User: My target is a cupin domain-containing protein, with this sequence: MKTPIQKTAIPDSKTFLIHELTDPYFDPNWHFHKEYQLFVVLKGTGTRFIGNNISHFEPGDMVFTGSNLPHVWRSDEQYFKDPAIRIHGIVVYFSEEFMGNIFLNKEEMINIKELFQRSNRGLDISGATKGFVLGK

My starting design is an 86-residue minibinder: MDDDDFEFDPELFELESSDPRNNVIYLRPARDPELKERLRRWFLRFLQNIYRADRAGGARRARARRRRLRQIRAPRRAARRRRRRR

Predicted starting complex, target first:
């Protein structure tokens, strides 16, 4: 088991990011970052490592990861050998600064605190995404 | 029922920049106070949907919903083609 690489998912001047991934394969580097992340697999298969959990991923897989939780989606070997075989995913990142700009009352924060506490282990919420339709 | 709560409404955000080469969009909350309240509610529902899916133990439901994810790409491509031809 190797040491995860610390990364910055969002440039310092930004707080919310939507990234559509259409590369030959997902980033194979074991890493962590401070931003919260929702990772949605639309095409592709492989093995994902989320903290201590190892699971197969396939289209429809969706995971919410908490701040600084190491993770990687390692695409199957065929994606590395044939660049015509491509993955497709949607990743949403948001920072604690974005959260601070959104005022939530005390009752709302109870559920959010629990969500974030549980996200320190990664949350498999496959099927929760409905798609991101970028407007008009 | 909650599927539409993840539908992204661009009026609630301001586009800071984009990198079309990498399909990356950088957003910030709209500064209009009325839109900020709508964004707050949208984001709360976004998080609540994640929370509910996690609490429901939803692996089986998640598999049934995977087939719907394939719809994300079509509207964007069609819109780009129409604009180019205009």
């Amino acid at each position: 088991m190797k040491t995860p690489i610390q990364k910055t998912a969002i440039p310092d001047s930004k707080t919310f990011l939507i990234h559509e991934l259409t590369d030959p394969y997902f980033d194979p580097n074991w890493h962590f970052h401070k931003e919260y992340q929702l990772f949605v697999v639309l095409k592709g298969t492989g093995t994902r490592f989320i903290g201590n959990n190892i699971s197969h991923f396939e289209p429809g897989d969706m995971v919410f990861t908490g701040s600084n939780l190491p993770h990687v989606w390692r695409s199957d070997e065929q994606y590395f050998k044939d660049p015509a075989i491509r993955i497709h995913g949607i990743v949403v990142y948001f920072s604690e600064e974005f959260m601070g700009n959104i005022f939530l009352n005390k009752e709302e924060m109870i559920n959010i605190k629990e969500l974030f506490q549980r996200s320190n282990r990664g949350l498999d919420i496959s099927g929760a995404t409905k798609g991101f339709v970028l407007g008009k | 029922m909650d599927d539409d709560d993840f539908e992204f409404d661009p009026e609630l955000f301001e586009l800071e920049s984009s990198d079309p080469r990498n399909n990356v969009i950088y957003l910030r909350p709209a500064r209009d106070p009325e839109l900020k309240e709508r964004l707050r509610r949208w984001f709360l529902r976004f998080l609540q949907n994640i929370y509910r899916a996690d609490r429901a133990g939803g692996a089986r439901r998640a598999r049934a919903r995977r087939r719907r994810l394939r719809q994300i790409r079509a509207p964007r491509r069609a819109a780009r083609r129409r604009r180019r031809r205009r």

How does it sit on the target?

Model: Every structure and binding change here is computed by a prediction model, and none is measured. A binder strand pairs with a target strand, with backbone hydrogen bonds running from binder N23, I25 and L27 to target E20, I18 and F16. The binder's first helix lays F43, F46, L47 and I50 across a hydrophobic surface that includes target L38, F64, F94 and L115. Further along that helix, D54 and R55 form salt bridges with target R118 and E114.

User: Taking this as the parent sequence, would R to G at position 55 hurt the binder's grip?

Model: Yes, it is predicted to weaken binding. Glycine cannot replace R55's salt bridge to target E114, and the mutant has no reliable placement on the target. Both the missing charge and glycine's tendency to loosen a helix may contribute. The parent sequence stays.

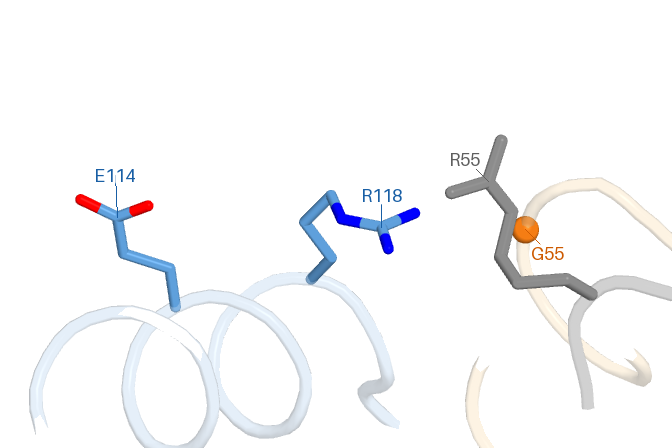
R to G at position 55, with the old side chain gray, the new residue orange, and target E114 and R118 blue. In every panel, a dashed line is a polar contact in that particular model; some don't hold up in repeat predictions, and the text doesn't count them.

User: Would ordering P to S at position 29 give me a better binder?

Model: No, a worse one is predicted. P29 sits in the loop after the pairing strand and rests against target F98. With serine, the binding arrangement becomes uncertain. Proline's nonpolar ring probably suits that aromatic neighbour while also restraining the loop.

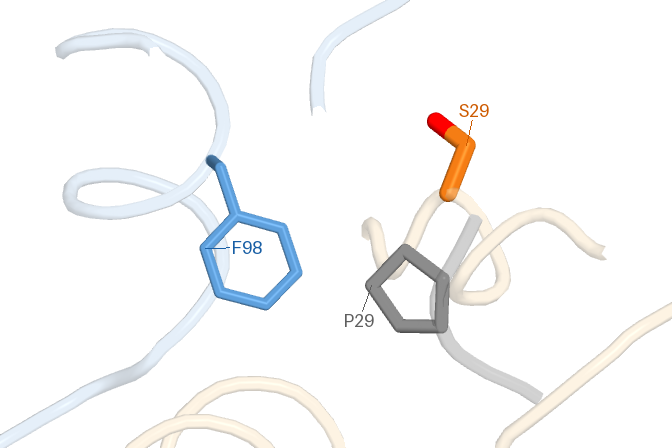
P to S at position 29, overlaid on the parent's pose beside target F98.

User: Does R to E at position 66 hurt binding?

Model: No, predicted binding is essentially unchanged. Neither residue makes a lasting target contact from this spot in the second helix. The binder shifts, and its F8 and P10 lose contacts with target F132, L134 and G135, apparently at little cost. The mutation is not kept.

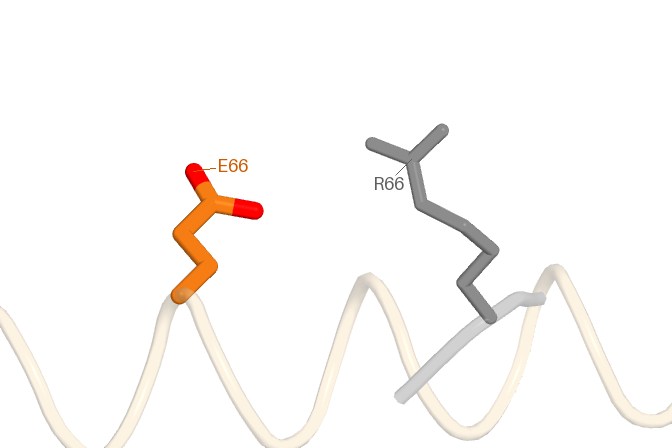
R to E at position 66, with the parent overlaid on the new pose and no target residue close enough to show.

User: True or false: I to E at position 72 strengthens binding.

Model: False; modelled binding stays about the same. This second-helix position has no consistent target contact before or after. The binder moves, bringing its E7 against target V133 and its L44 against target L104, without a net benefit. The parent sequence keeps I72.

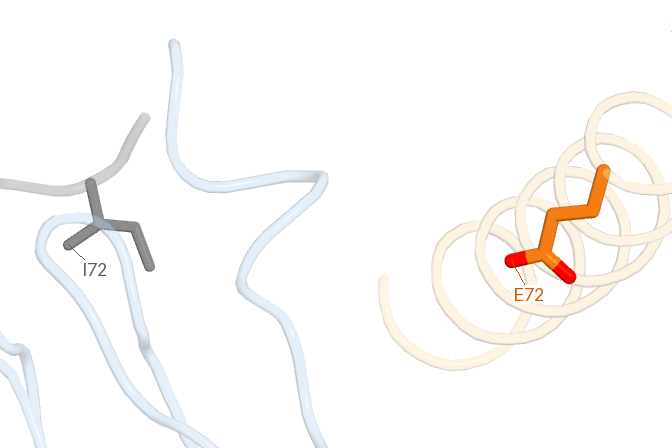
I to E at position 72, with the parent overlaid on the new pose and no target residue within drawing range.

User: Does F to N at position 43 make this a better or a worse binder?

Model: A worse binder, by prediction. From the first helix, F43 nestles among target F94, F98, M99 and I102, whereas the mutant cannot be placed with confidence. Asparagine is likely too small and polar for that greasy patch, so F43 stays.

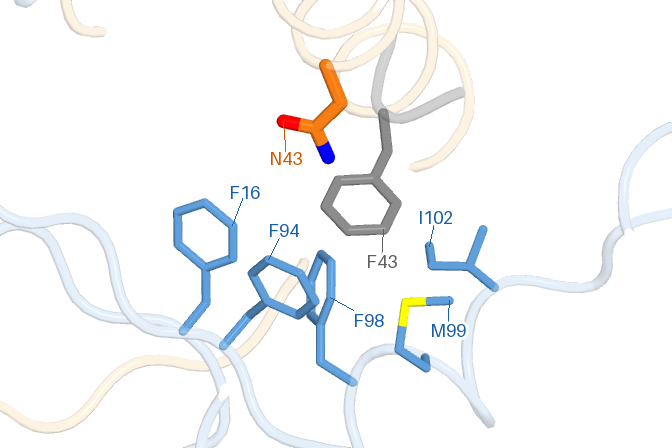
F to N at position 43, overlaid on the parent's pose among target F16, F94, F98, M99 and I102.

User: L to E at position 44: keep or toss, binding-wise?

Model: Keep; predicted binding improves greatly. L44, in the first helix, only grazes target E108, while E44 lies against target F103 and M109 in a shifted pose. Binder L39, R40 and F43 all leave target I102, and L39 settles against target F98 and M99.

Binder R40 also comes near target K106, a like charge. Glutamate may offset that positive charge while its short carbon stem packs, although no salt bridge is evident. This mutant becomes the parent sequence.

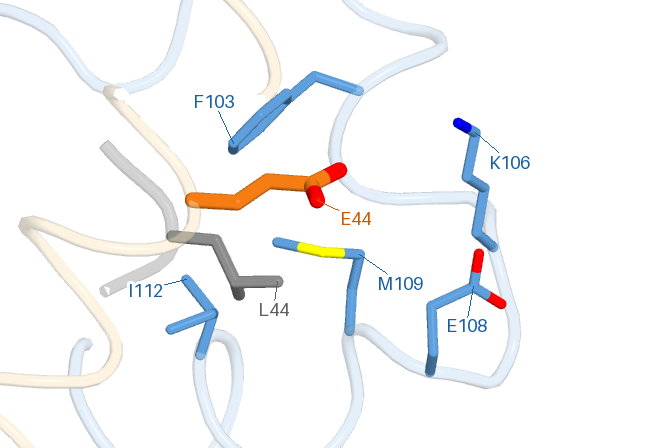
L to E at position 44, with target F103, K106, E108, M109 and I112.

User: Would N to D at position 23 loosen the binder's hold?

Model: No, binding is expected to hold steady. This loop residue keeps its backbone hydrogen bond and packing with target E20 but loses a hydrogen bond to target T22. Binder F6 also leaves target M62. The backbone pairing seems to be what counts here, and N23 is retained.

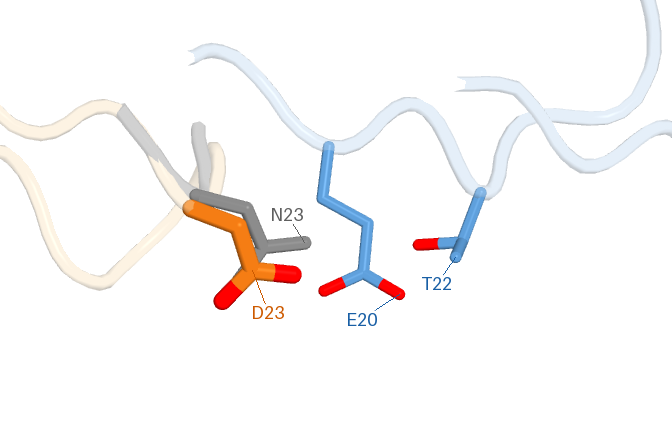
N to D at position 23, with target E20 and T22.

User: Would F to Y at position 46 give me a better binder than I have now?

Model: No, a much worse one is predicted. F46 reaches from the first helix to target L38 and F94, and the mutant lacks a dependable bound arrangement. Tyrosine adds only a hydroxyl, which suggests that this hydrophobic site has no room or no hydrogen-bonding partner for it.

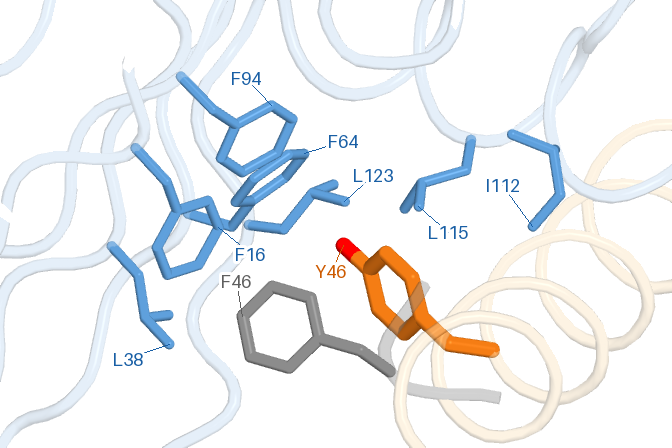
F to Y at position 46, overlaid on the parent's pose near target F16, L38, F64 and F94.

User: Does N to S at position 22 hurt binding?

Model: Yes, it badly hurts predicted binding. N22, in the loop before the pairing strand, has a hydrogen bond to target H19 that involves backbone. With serine, the binder's placement is unresolved. Serine could in principle make such a bond too, so the contacts don't explain a loss this large.

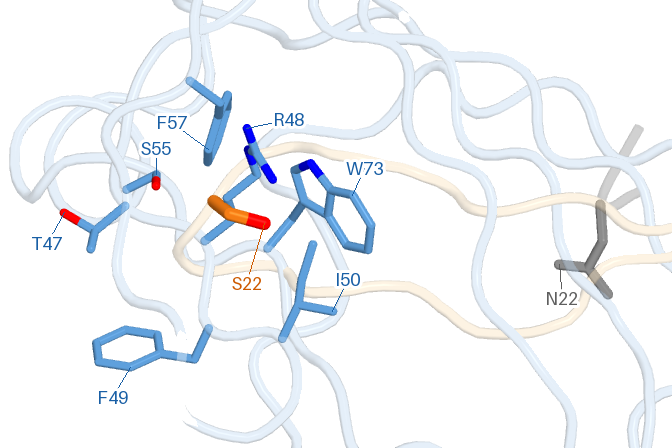
N to S at position 22, overlaid on the parent's pose with target residues including R48, F49, F57 and W73.

User: True or false: I to L at position 50 strengthens binding.

Model: False; computed binding gets far weaker. I50, on the first helix, fits against target F64, L115 and I125, and no trustworthy fit emerges with leucine. The two side chains match in size and are both hydrophobic, so the position of the branch probably matters.

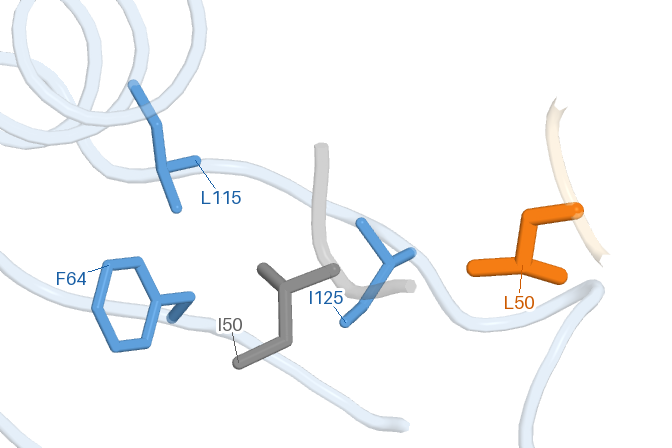
I to L at position 50, overlaid on the parent's pose beside target F64, L115 and I125.

User: Is the binder better or worse with L to N at position 39?

Model: Much worse, according to the prediction. In the parent sequence, this first-helix leucine covers target F98 and M99. The mutant's position on the target is uncertain, plausibly because a polar amide is a poor cover for those nonpolar side chains.

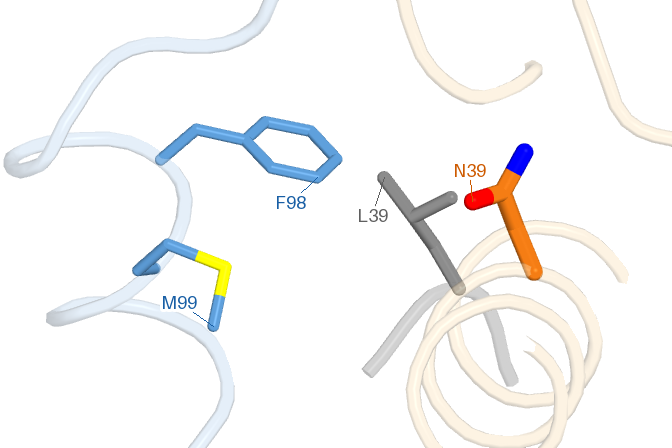
L to N at position 39, with target F98 and M99.

User: E to F at position 16: keep or toss?

Model: Toss; predicted binding worsens sharply. The binder's loop residue E16 hydrogen-bonds to target T15, which a phenylalanine side chain cannot do, and the mutant finds no convincing pose. Losing that polar link, or adding a bulky ring, may disturb the neighbouring strand pairing.

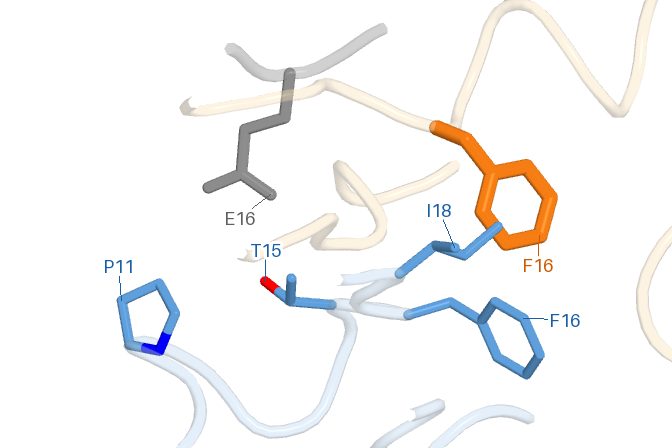
E to F at position 16, overlaid on the parent's pose near target P11, T15, F16 and I18.

User: Would R to K at position 40 hurt the binder's grip?

Model: Yes, it is expected to weaken binding greatly. R40, in the first helix, lies along target M99 and F103, close to target K106. Lysine preserves the charge, yet leaves the complex poorly defined. Arginine's longer reach and flat end may supply packing that lysine cannot.

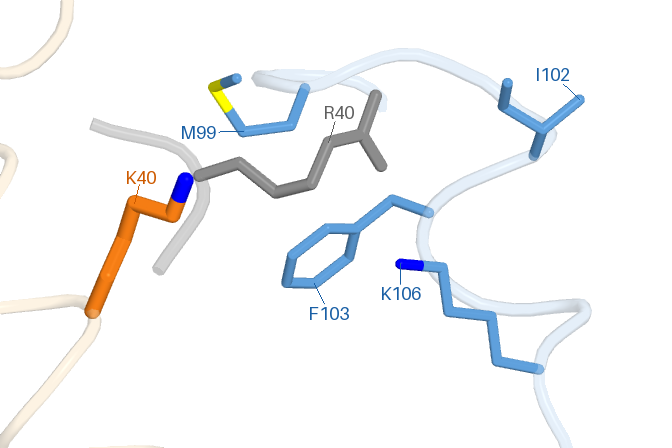
R to K at position 40, overlaid on the parent's pose with target M99, I102, F103 and K106.

User: Would ordering F to Q at position 6 get me a better binder?

Model: No, the modelled binder is far worse. From its loop, F6 touches target M62, A128, G131 and F132 and shares a backbone hydrogen bond with G131. Glutamine retains only the F132 contact, and binder F8 also loses target F16. The aromatic ring seems to anchor this loop in the current pose.

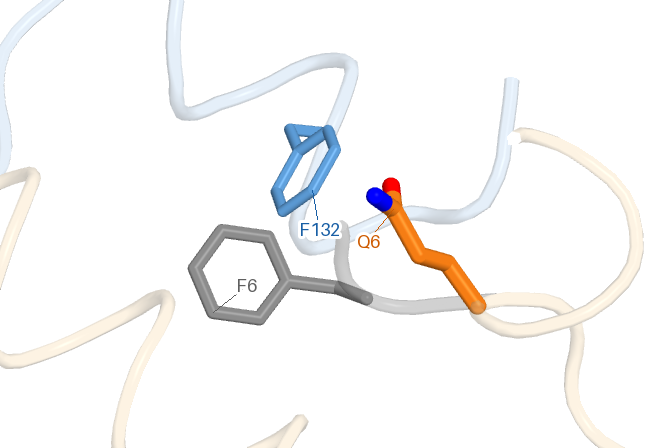
F to Q at position 6, with the parent overlaid on the new pose beside target F132.

User: Does P to Y at position 29 harm binding?

Model: Yes, predicted binding falls steeply. P29 leans on target F98, and the tyrosine mutant has no clear docking position. Since both small serine and aromatic tyrosine do worse, proline's compact shape or backbone constraint is probably what this loop needs.

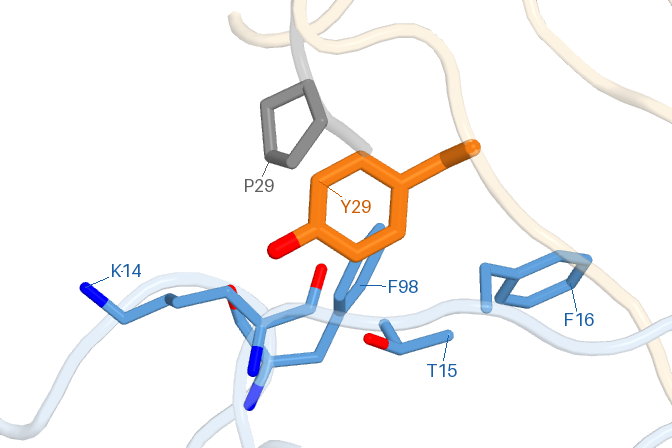
P to Y at position 29, overlaid on the parent's pose near target K14, T15, F16 and F98.

User: True or false: R to I at position 68 strengthens binding.

Model: True, predicted binding improves by a wide margin. R68, in the second helix, has no stable target contact, while I68 brushes target L38, M62 and I125. The pose shifts: binder R61 gains a hydrogen bond to the backbone of target S126, binder Y51 gains one to target N111, and binder P29 meets target K14. Binder F6 gives up its packing with target M62 and A128 and its backbone bond to G131.

Isoleucine's own contacts are slight, so the benefit may come from removing a charge that keeps this helix off a hydrophobic surface. This mutant, which also carries E44, becomes the parent sequence.

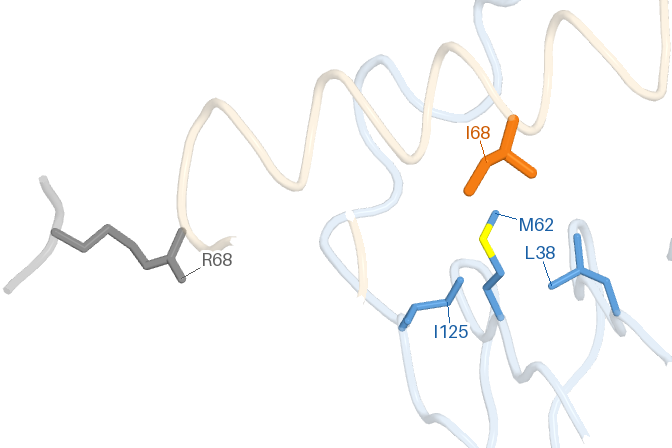
R to I at position 68, with the previous parent overlaid on the new pose near target L38, M62 and I125.

User: In this parent sequence, does F to Y at position 46 make a better or a worse binder?

Model: A far worse one is predicted. F46 now contacts target F16 as well as L38 and F94, and tyrosine again leaves the binder without a credible placement. The same result in both backgrounds suggests that this site tolerates a hydroxyl poorly, so F46 stays.

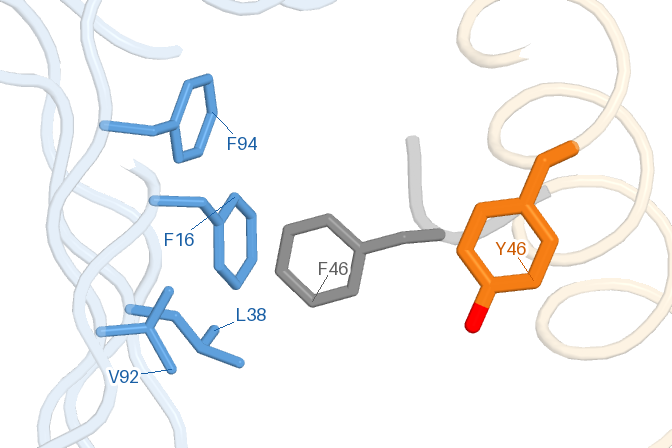
F to Y at position 46, overlaid on the parent's pose among target F16, L38, V92 and F94.

User: Which design comes out best overall?

Model: It combines L to E at position 44 with R to I at position 68. Its interface is confidently modelled, and it is predicted to bind far better than the start. Its sequence is: MDDDDFEFDPELFELESSDPRNNVIYLRPARDPELKERLRRWFERFLQNIYRADRAGGARRARARRRILRQIRAPRRAARRRRRRR

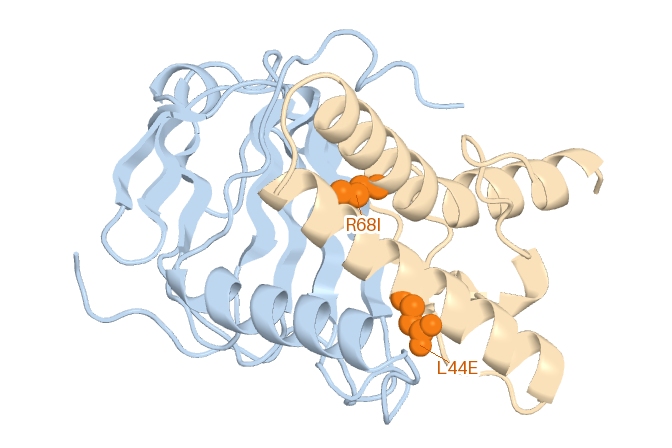
The whole final complex, with the target pale blue, the binder pale orange, and the changed side chains E44 and I68 as orange spheres.

User: What does this target want from a binder?

Model: The predictions favor a strand paired through its backbone with target F16, I18 and E20, next to a helix with a closely fitting hydrophobic face. Binder L39 and F43 cover target F98 and M99, binder F46 and L47 meet target F94, and binder I50 fits target F64 and L115. Around that core, they favor proline at 29, arginine at 40, and the salt bridges from D54 and R55 to target R118 and E114.

They also favor glutamate at 44 and isoleucine at 68, probably for how these seat the binder, since neither is a main contact in the final complex. There the second helix joins the interface. Its R61 and R65 hydrogen-bond to the target's backbone, its R73 pairs with target E20, and its L69 and I72 cover target V40, F132, I90 and V92. The earlier tolerance of glutamate at 72 may therefore no longer hold.

The predictions argue against polar groups at binder positions 39, 43 and 46, and against glycine at 55. Glutamine at 6, phenylalanine at 16 and serine at 22 are also disfavored, at least while position 68 is arginine. Even leucine for I50 or lysine for R40 carries a large predicted cost, so side-chain shape appears to matter here alongside charge and hydrophobicity.